Reading mutations in a minibinder against a DUF4369 protein

The starting design is a helical minibinder of 90 residues, set against a DUF4369 domain-containing protein from Phnomibacter ginsenosidimutans.

Target: MKYILIIGLLLSCSKPTLTASDELLITSDKCFVKYSIYRIVEHPTDSLRFQASGIIDCNYSKEARHRIPVGKYLLVGETDGEIVNLSFEKHQSRFSLSI

Starting binder: MSREERKKKRREIFKEILEEMLNAAIDYIAGELGISKKEAIEYLKNNFSDEDILEQIEYNFNPERAKAFKKELLEIYKELLEEKLEEEEQ

The predicted pose of the binder on its target:
Amino acid sequence: MKYILIIGLLLSCSKPTLTASDELLITSDKCFVKYSIYRIVEHPTDSLRFQASGIIDCNYSKEARHRIPVGKYLLVGETDGEIVNLSFEKHQSRFSLSI
Amino acid sequence: MSREERKKKRREIFKEILEEMLNAAIDYIAGELGISKKEAIEYLKNNFSDEDILEQIEYNFNPERAKAFKKELLEIYKELLEEKLEEEEQ
């Protein structure tokens, strides 16, 4: 039973092989940004798979770090009721986004 | 914004984040095991320790926030899991 979760949701428990280039840095000067990051999976059909989410609370930290493999992603951010959509491709090295 | 208003807003955002994580987990388990959403929720409730939950939170949220707010995040996760089970029983 736990094996099936390892393949999907609990990759954190079985952790995929990640390199140093698997870091994503999210920054913002805004206070209270909530965001979600979805992996764009093109096969067998185009779909979005939840990858990670986070918060920027500018009084705590303007930065958030995630361990995310290379791939194509959609970031959906929300601050004060406004939605920001950013598609990006993380190639290999450390990657940062300002939102 | 007051300190109390900031704490409340942060908790609301935490709940939204954890709910998205939990919905993804439920859908994945239900699909992989060929079981109902209710059964997937029961599986999560019965088979994952606090340590397992915290590892998921660290991976799918961010490690710094997961460590700093560990107790609060765990509490919210468990509250959400019970809420979702109740919804499926109606």
């Amino acid at each position: 039973m736990k094996y099936i979760l390892i393949i999907g949701l609990l990759l954190s428990c079985s952790k995929p092989t990640l390199t140093a280039s698997d870091e994503l840095l999210i920054t913002s000067d805004k206070c209270f940004v909530k965001y979600s990051i979805y992996r764009i999976v093109e096969h067998p059909t185009d779909s979005l798979r939840f990858q990670a989410s986070g918060i920027i609370d500018c009084n705590y930290s303007k930065e958030a770090r995630h361990r995310i493999p290379v791939g194509k992603y959609l970031l959906v951010g929300e601050t004060d009721g406004e939605i920001v959509n950013l598609s990006f491709e993380k190639h290999q090295s450390r990657f940062s986004l300002s939102i | 914004m007051s300190r109390e208003e900031r704490k409340k807003k942060r908790r609301e955002i935490f709940k939204e984040i954890l709910e998205e994580m939990l919905n993804a987990a439920i859908d994945y388990i239900a699909g992989e095991l060929g079981i109902s959403k209710k059964e997937a929720i029961e599986y999560l409730k019965n088979n994952f320790s606090d340590e397992d939950i915290l590892e998921q939170i660290e991976y799918n949220f961010n490690p710094e926030r997961a460590k700093a707010f560990k107790k609060e995040l765990l509490e919210i996760y468990k509250e959400l899991l019970e809420e979702k089970l109740e919804e499926e029983e109606q």

The binder's first helix lies across target strands carrying Phe32, Lys34, Phe50 and Ile55. The loop after its third helix runs beside target Ser53, and its fourth helix meets target Tyr60. All structures and outcomes here are computed, not measured. Each mutant alters the binder and is compared with the current lead, initially the starting design.

Loop residue Phe61 packs against target Ser53, Gly54 and Ile55, and its backbone hydrogen-bonds to His66. What does Phe61Met do?

Prediction: It is expected to enhance affinity and becomes the current lead. Methionine only grazes the target, but binder Asn62 gains a hydrogen bond to the target's Ile55 backbone. A flexible side chain may let the loop settle better.

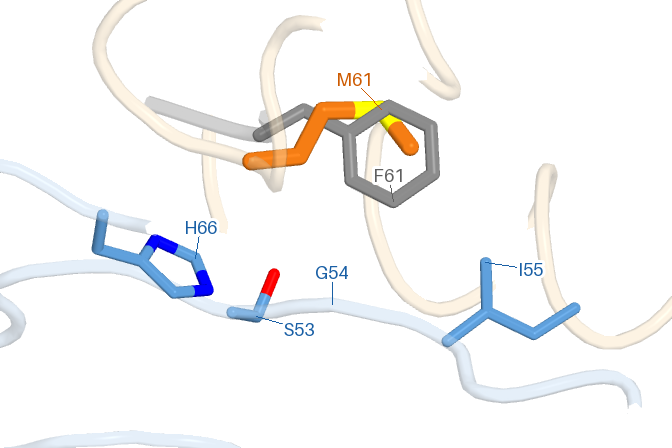
Phe61Met near target Ser53, Gly54, Ile55 and His66, with the old side chain gray, the new one orange and target residues blue. In every panel, a dashed line is a polar contact in that particular model; a bond that most other predictions lack is treated as absent in the text.

Binder Asn60 pairs backbones with target Ser53, while Asn62 bonds to target Ile55 and touches Ala64. How does Asn60Phe/Asn62Tyr fare?

Prediction: Expected affinity falls sharply. Phe60 packs on target Leu11 and Phe50, and Tyr62 on Ala64 and Arg65, but the Ile55 bond disappears. Two rings may crowd this backbone pairing.

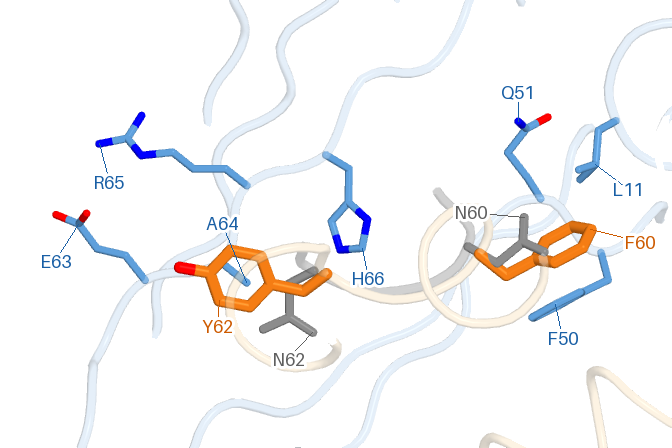
Asn60Phe/Asn62Tyr near target Leu11, Phe50, Ala64 and Arg65.

In the first helix, Ile17 rests on target Lys34 and Ser53 through Ile55; in the fourth, Glu64 skims target Tyr60 and Arg65. What follows from Ile17Glu/Glu64Ile?

Prediction: The pair is expected to reduce affinity greatly, and no reliable pose emerges. Burying a charge at position 17 is a plausible cause, though neither mutation is tested alone.

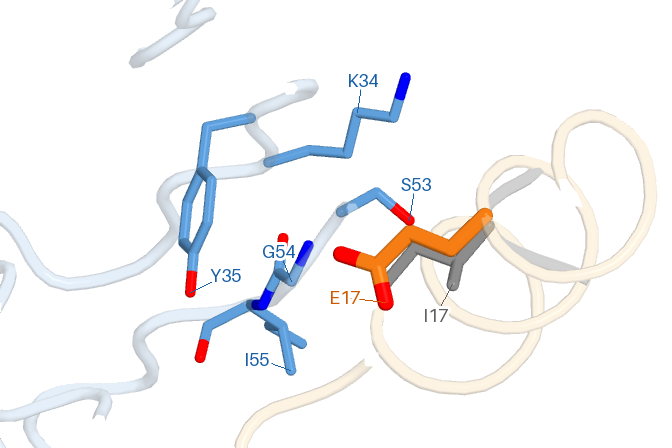
Ile17Glu, laid onto the earlier design's pose, near target Lys34, Ser53, Gly54 and Ile55.

Binder Arg65 packs on target Ile55 and Tyr60 and forms a salt bridge with Asp57. What about Arg65His?

Prediction: This is expected to reduce affinity. Histidine keeps the packing but loses the bridge, which binder Arg10 takes up. The smaller side chain may fill this site less well.

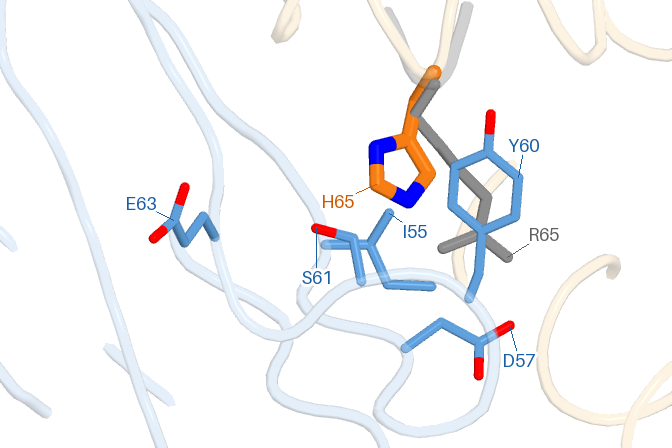
Arg65His near target Ile55, Asp57 and Tyr60.

Binder Ile17 still covers the target strand around Gly54, and Asn62 still bonds to target Ile55. How does Ile17Val/Asn62Asp compare?

Prediction: Affinity is expected to rise, making this the current lead. Valine keeps its contacts except Ile55, and aspartate packs on target Ala64 and Arg65, whose positive charge may suit it. Binder Arg65 trades its salt bridge for bonds to the target's Ile55 and Glu63 backbones. Either mutation could be responsible.

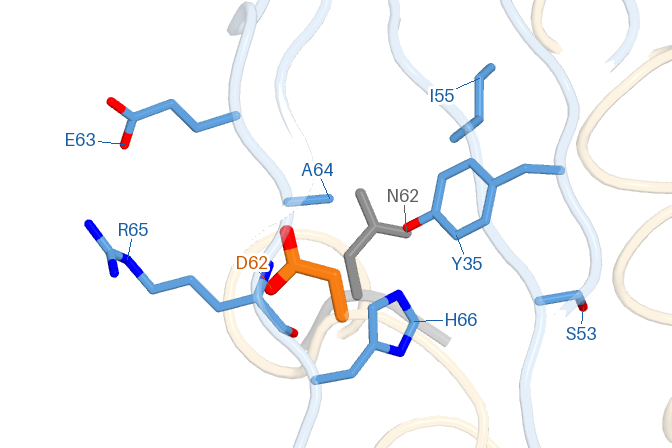
Asn62Asp near target Ile55, Ala64 and Arg65.

With binder Asn60 paired to target Ser53 and Asp62 against target Ala64 and Arg65, what does Asn60Asp/Asp62Phe bring?

Prediction: A large loss of affinity is expected, with no dependable pose. The new charge at 60 or the ring at 62 may disrupt this stretch.

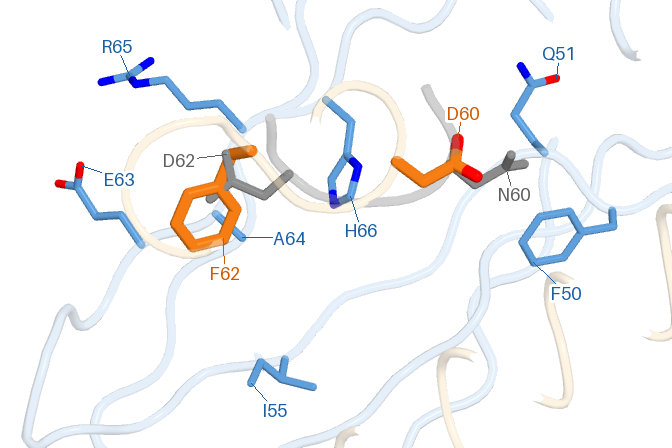
Asn60Asp/Asp62Phe near target Phe50, Gln51, Ala64 and Arg65.

Binder Gln56 brushes target Leu9 and Leu10, and Phe69 packs on target Tyr60. Where does Gln56Leu/Phe69Tyr land?

Prediction: Expected affinity hardly moves, so the current lead stays. Leucine packs on target Leu9 and tyrosine keeps the Tyr60 contact, suggesting that either ring serves there.

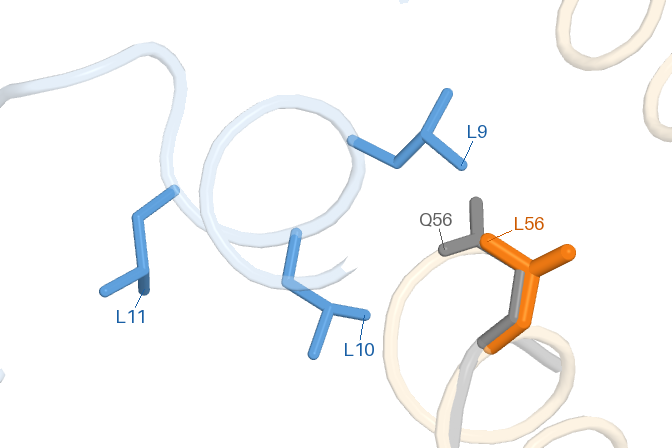
Gln56Leu near target Leu9, Leu10 and Leu11.

Binder Glu16 sits near the like-charged target Glu78, and Met61 lightly touches target Ser53 and His66. What is the effect of Glu16Gln/Met61Gly?

Prediction: It is expected to reduce affinity severely, leaving no trustworthy pose. Glycine may loosen the loop too much, outweighing any relief of repulsion, but the two effects cannot be separated.

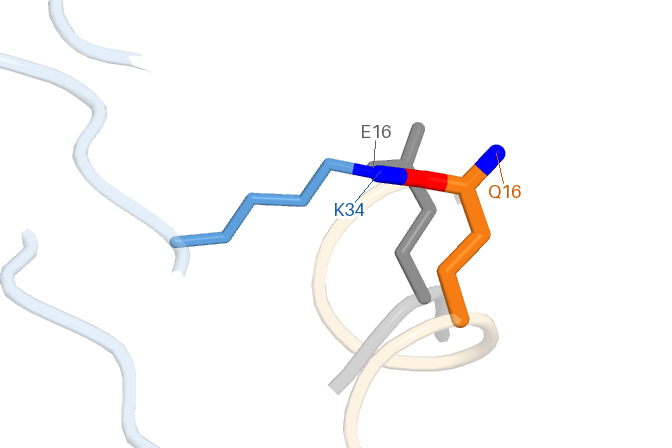
Glu16Gln near target Lys34.

Binder Lys9 lies on target Phe32, and Asp62 on target Ala64 and Arg65. How does Lys9Arg/Asp62Tyr do?

Prediction: Modelled affinity drops steeply, and the pose is uncertain. Lysine to arginine is conservative, so suspicion falls on the ring at 62.

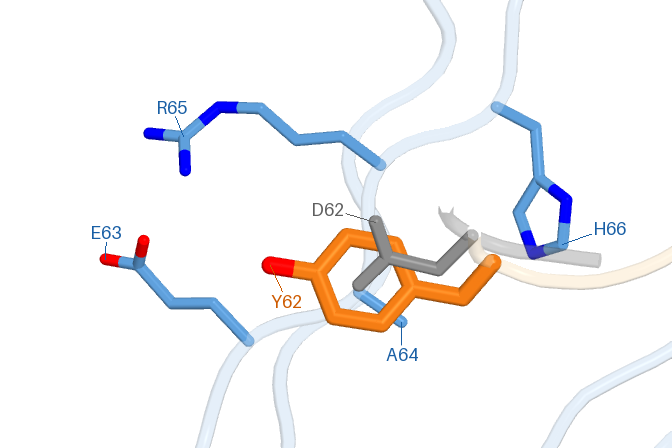
Asp62Tyr near target Glu63, Ala64, Arg65 and His66.

Binder Arg6 also packs on target Phe32. What happens with Arg6Phe/Asp62Tyr?

Prediction: Again a large reduction in affinity is expected, without a credible pose. Every mutant with a ring at 62 fares badly, which suggests a size limit, although each carries a second mutation.

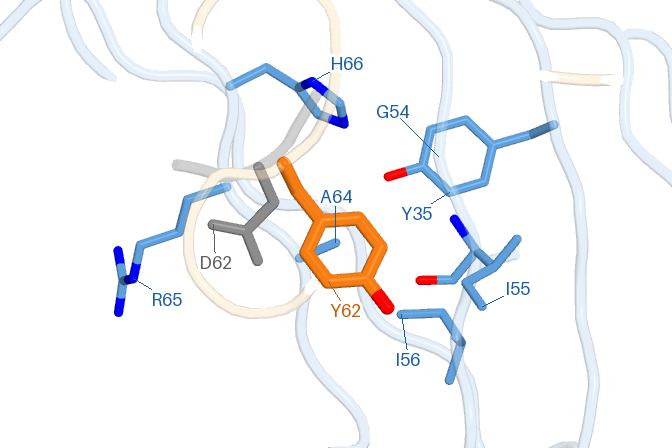
Asp62Tyr near target Ile55, Ala64, Arg65 and His66.

In the first helix, Tyr28 touches target Leu9. Binder Arg65 bonds to the target's Ile55 and Glu63 backbones and packs on Tyr60. What comes of Tyr28Pro/Arg65Phe?

Prediction: Affinity is expected to stay about level, and neither mutation is kept. The pose shifts, proline makes no lasting contact, and phenylalanine packs on target Ile55 and Tyr60. That packing may offset the lost hydrogen bonds.

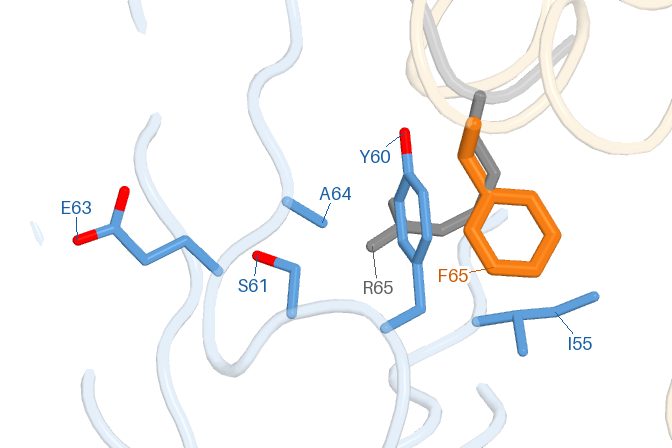
Arg65Phe near target Ile55, Tyr60 and Glu63.

Binder Phe48, in a loop, touches target Ile6, while Tyr59 in the third helix grazes target Cys13. What does Phe48Tyr/Tyr59Phe offer?

Prediction: No real change in affinity is expected, and the current lead stands. The rings now meet target Leu5 and Leu9, respectively. Contacts with this N-terminal stretch seem interchangeable.

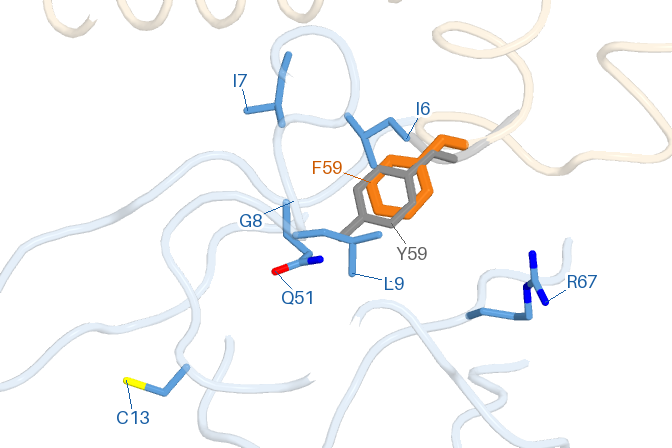
Tyr59Phe near target Ile6, Leu9 and Cys13.

Binder Glu20, in the first helix, bridges to target Lys34, hydrogen-bonds to Ser36 and Tyr38, and packs on Tyr38 and Phe50. Binder Gln56 skims target Leu9 and Leu10. How does Glu20Met/Gln56Met perform?

Prediction: Lower affinity is expected. Met20 just brushes target Ser36 and Phe50, and Met56 has no stable contact. Losing the glutamate's polar network is the likelier cause.

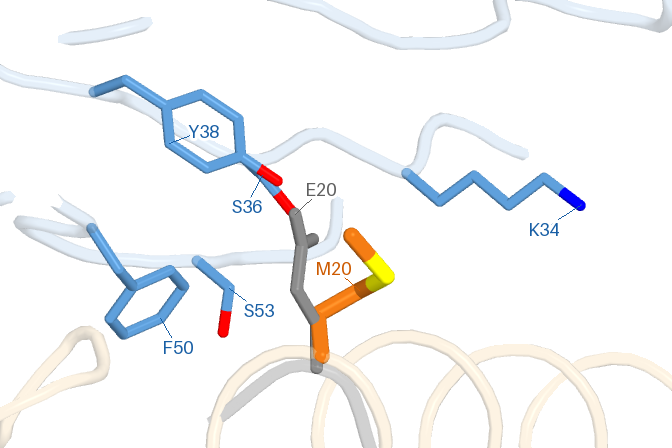
Glu20Met near target Lys34, Ser36, Tyr38 and Phe50.

Binder Tyr28 still meets target Leu9, and Arg65 retains its backbone bonds and its packing on target Tyr60. What about Tyr28Glu/Arg65Tyr?

Prediction: This mutant is expected to enhance affinity and becomes the current lead. The pose shifts, and Glu28 has no persistent contact. Tyr65 packs on target Ile55, Asp57 and Tyr60 and hydrogen-bonds to Asp57. Its hydroxyl may add what phenylalanine lacks, though position 28 differs too.

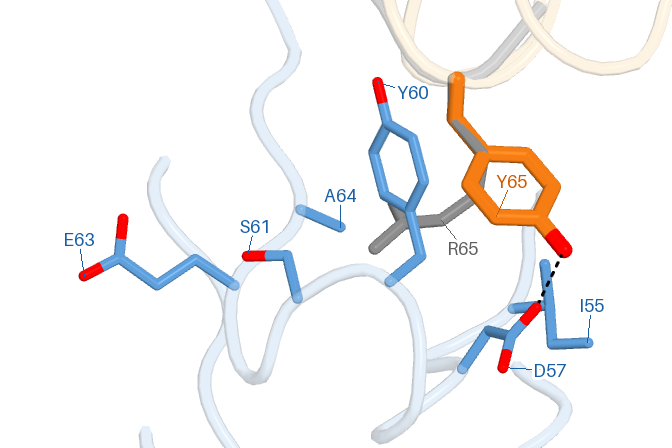
Arg65Tyr near target Ile55, Asp57 and Tyr60.

In the first helix, Arg10 forms a salt bridge with target Asp57, and Ala25 makes no regular target contact. What does Arg10Lys/Ala25Leu do?

Prediction: Computed affinity falls a long way. Lysine keeps the bridge and leucine stays off the target. Binder Val17 slips from target Ser53 and Gly54 toward Ile55, but the contacts do not explain so large a loss.

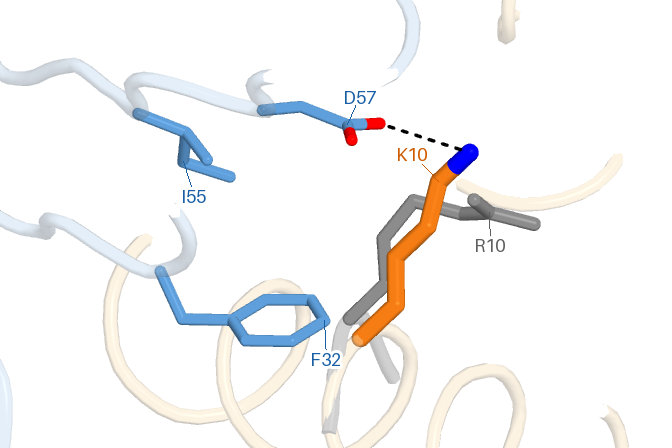
Arg10Lys near target Phe32, Ile55 and Asp57.

Along that helix, Ile13 packs on target Phe32, Lys34 and Ile55, and Met21 on target Phe50. How does Ile13Trp/Met21Ile fare?

Prediction: The pair is expected to reduce affinity. Both keep their contacts and tryptophan adds target Val33, yet binder Tyr65 loses its bond to target Asp57. The extra bulk may nudge the binder out of place.

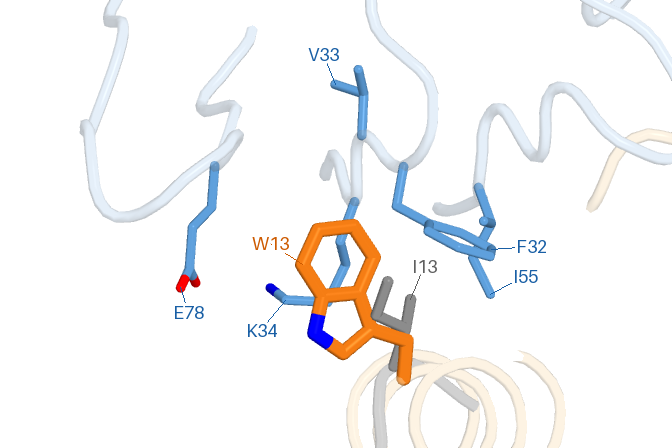
Ile13Trp near target Phe32, Val33, Lys34 and Ile55.

Binder Phe48 now has no consistent target contact. What follows from Phe48Leu?

Prediction: Expected affinity is essentially unchanged, so the mutation is not kept. Leucine reaches target Ile7, another N-terminal contact that apparently matters little.

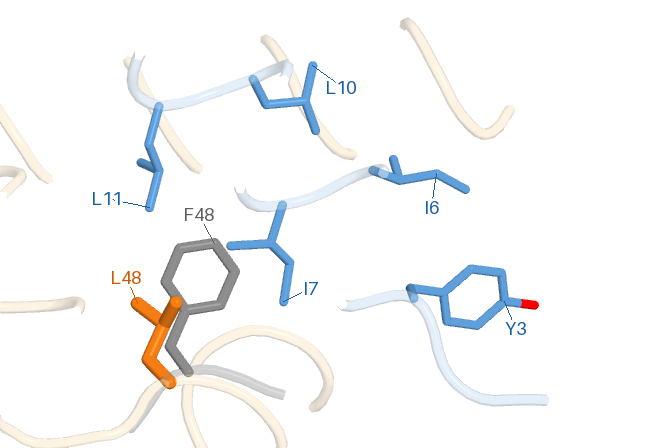
Phe48Leu near target Ile6, Ile7 and Leu10.

Binder Tyr43, in the second helix, grazes target Ile6, and Glu64 grazes target Tyr60. What is the result of Tyr43Asn/Glu64Asp?

Prediction: Affinity is expected to remain similar, and the current lead holds. Asparagine packs on target Tyr3, while aspartate still skims Tyr60. Both positions seem peripheral.

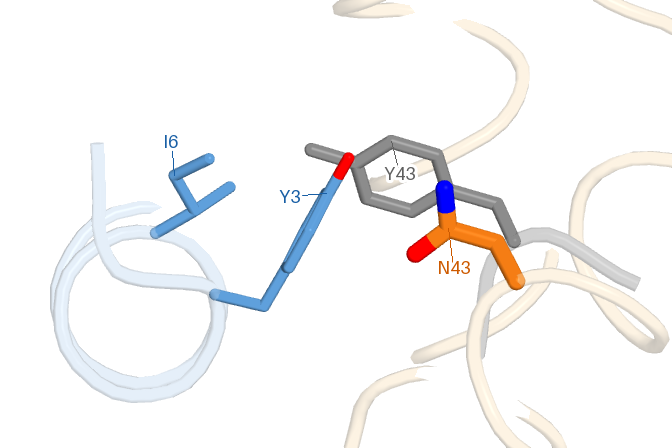
Tyr43Asn near target Tyr3 and Ile6.

The best design overall carries Ile17Val/Tyr28Glu/Phe61Met/Asn62Asp/Arg65Tyr. Its interface is confidently modelled, and its affinity is expected to be far higher than the starting design's.

Final binder: MSREERKKKRREIFKEVLEEMLNAAIDEIAGELGISKKEAIEYLKNNFSDEDILEQIEYNMDPEYAKAFKKELLEIYKELLEEKLEEEEQ

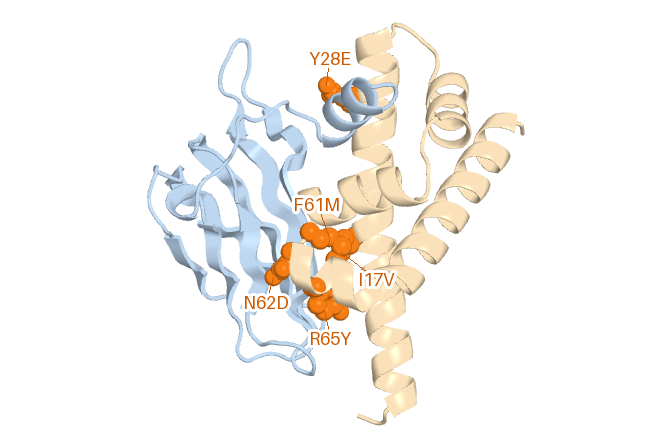
The final complex, with the target pale blue, the binder pale orange and side chains that differ from the start as orange spheres.

What does this target want? Along the binder's first helix, the predictions favor modest hydrophobic side chains at 13, 17 and 21, covering target Phe32, Gly54, Ile55 and Phe50. They favor keeping Glu20 for target Ser36 and Tyr38, and Arg10 for target Asp57. Around the binder's loop, they favor Asn60 paired with target Ser53, a flexible methionine at 61 and a small aspartate at 62 beside target Arg65. In the fourth helix, they favor tyrosine at 65, packing and hydrogen-bonding at once, and a ring at 69 against target Tyr60.

They disfavor histidine at binder position 65 and, on the weaker evidence of paired mutations, rings at 60 or 62, charge at 17, glycine at 61, tryptophan at 13 and loss of Glu20. New contacts with the target's N-terminal stretch bring no predicted gain.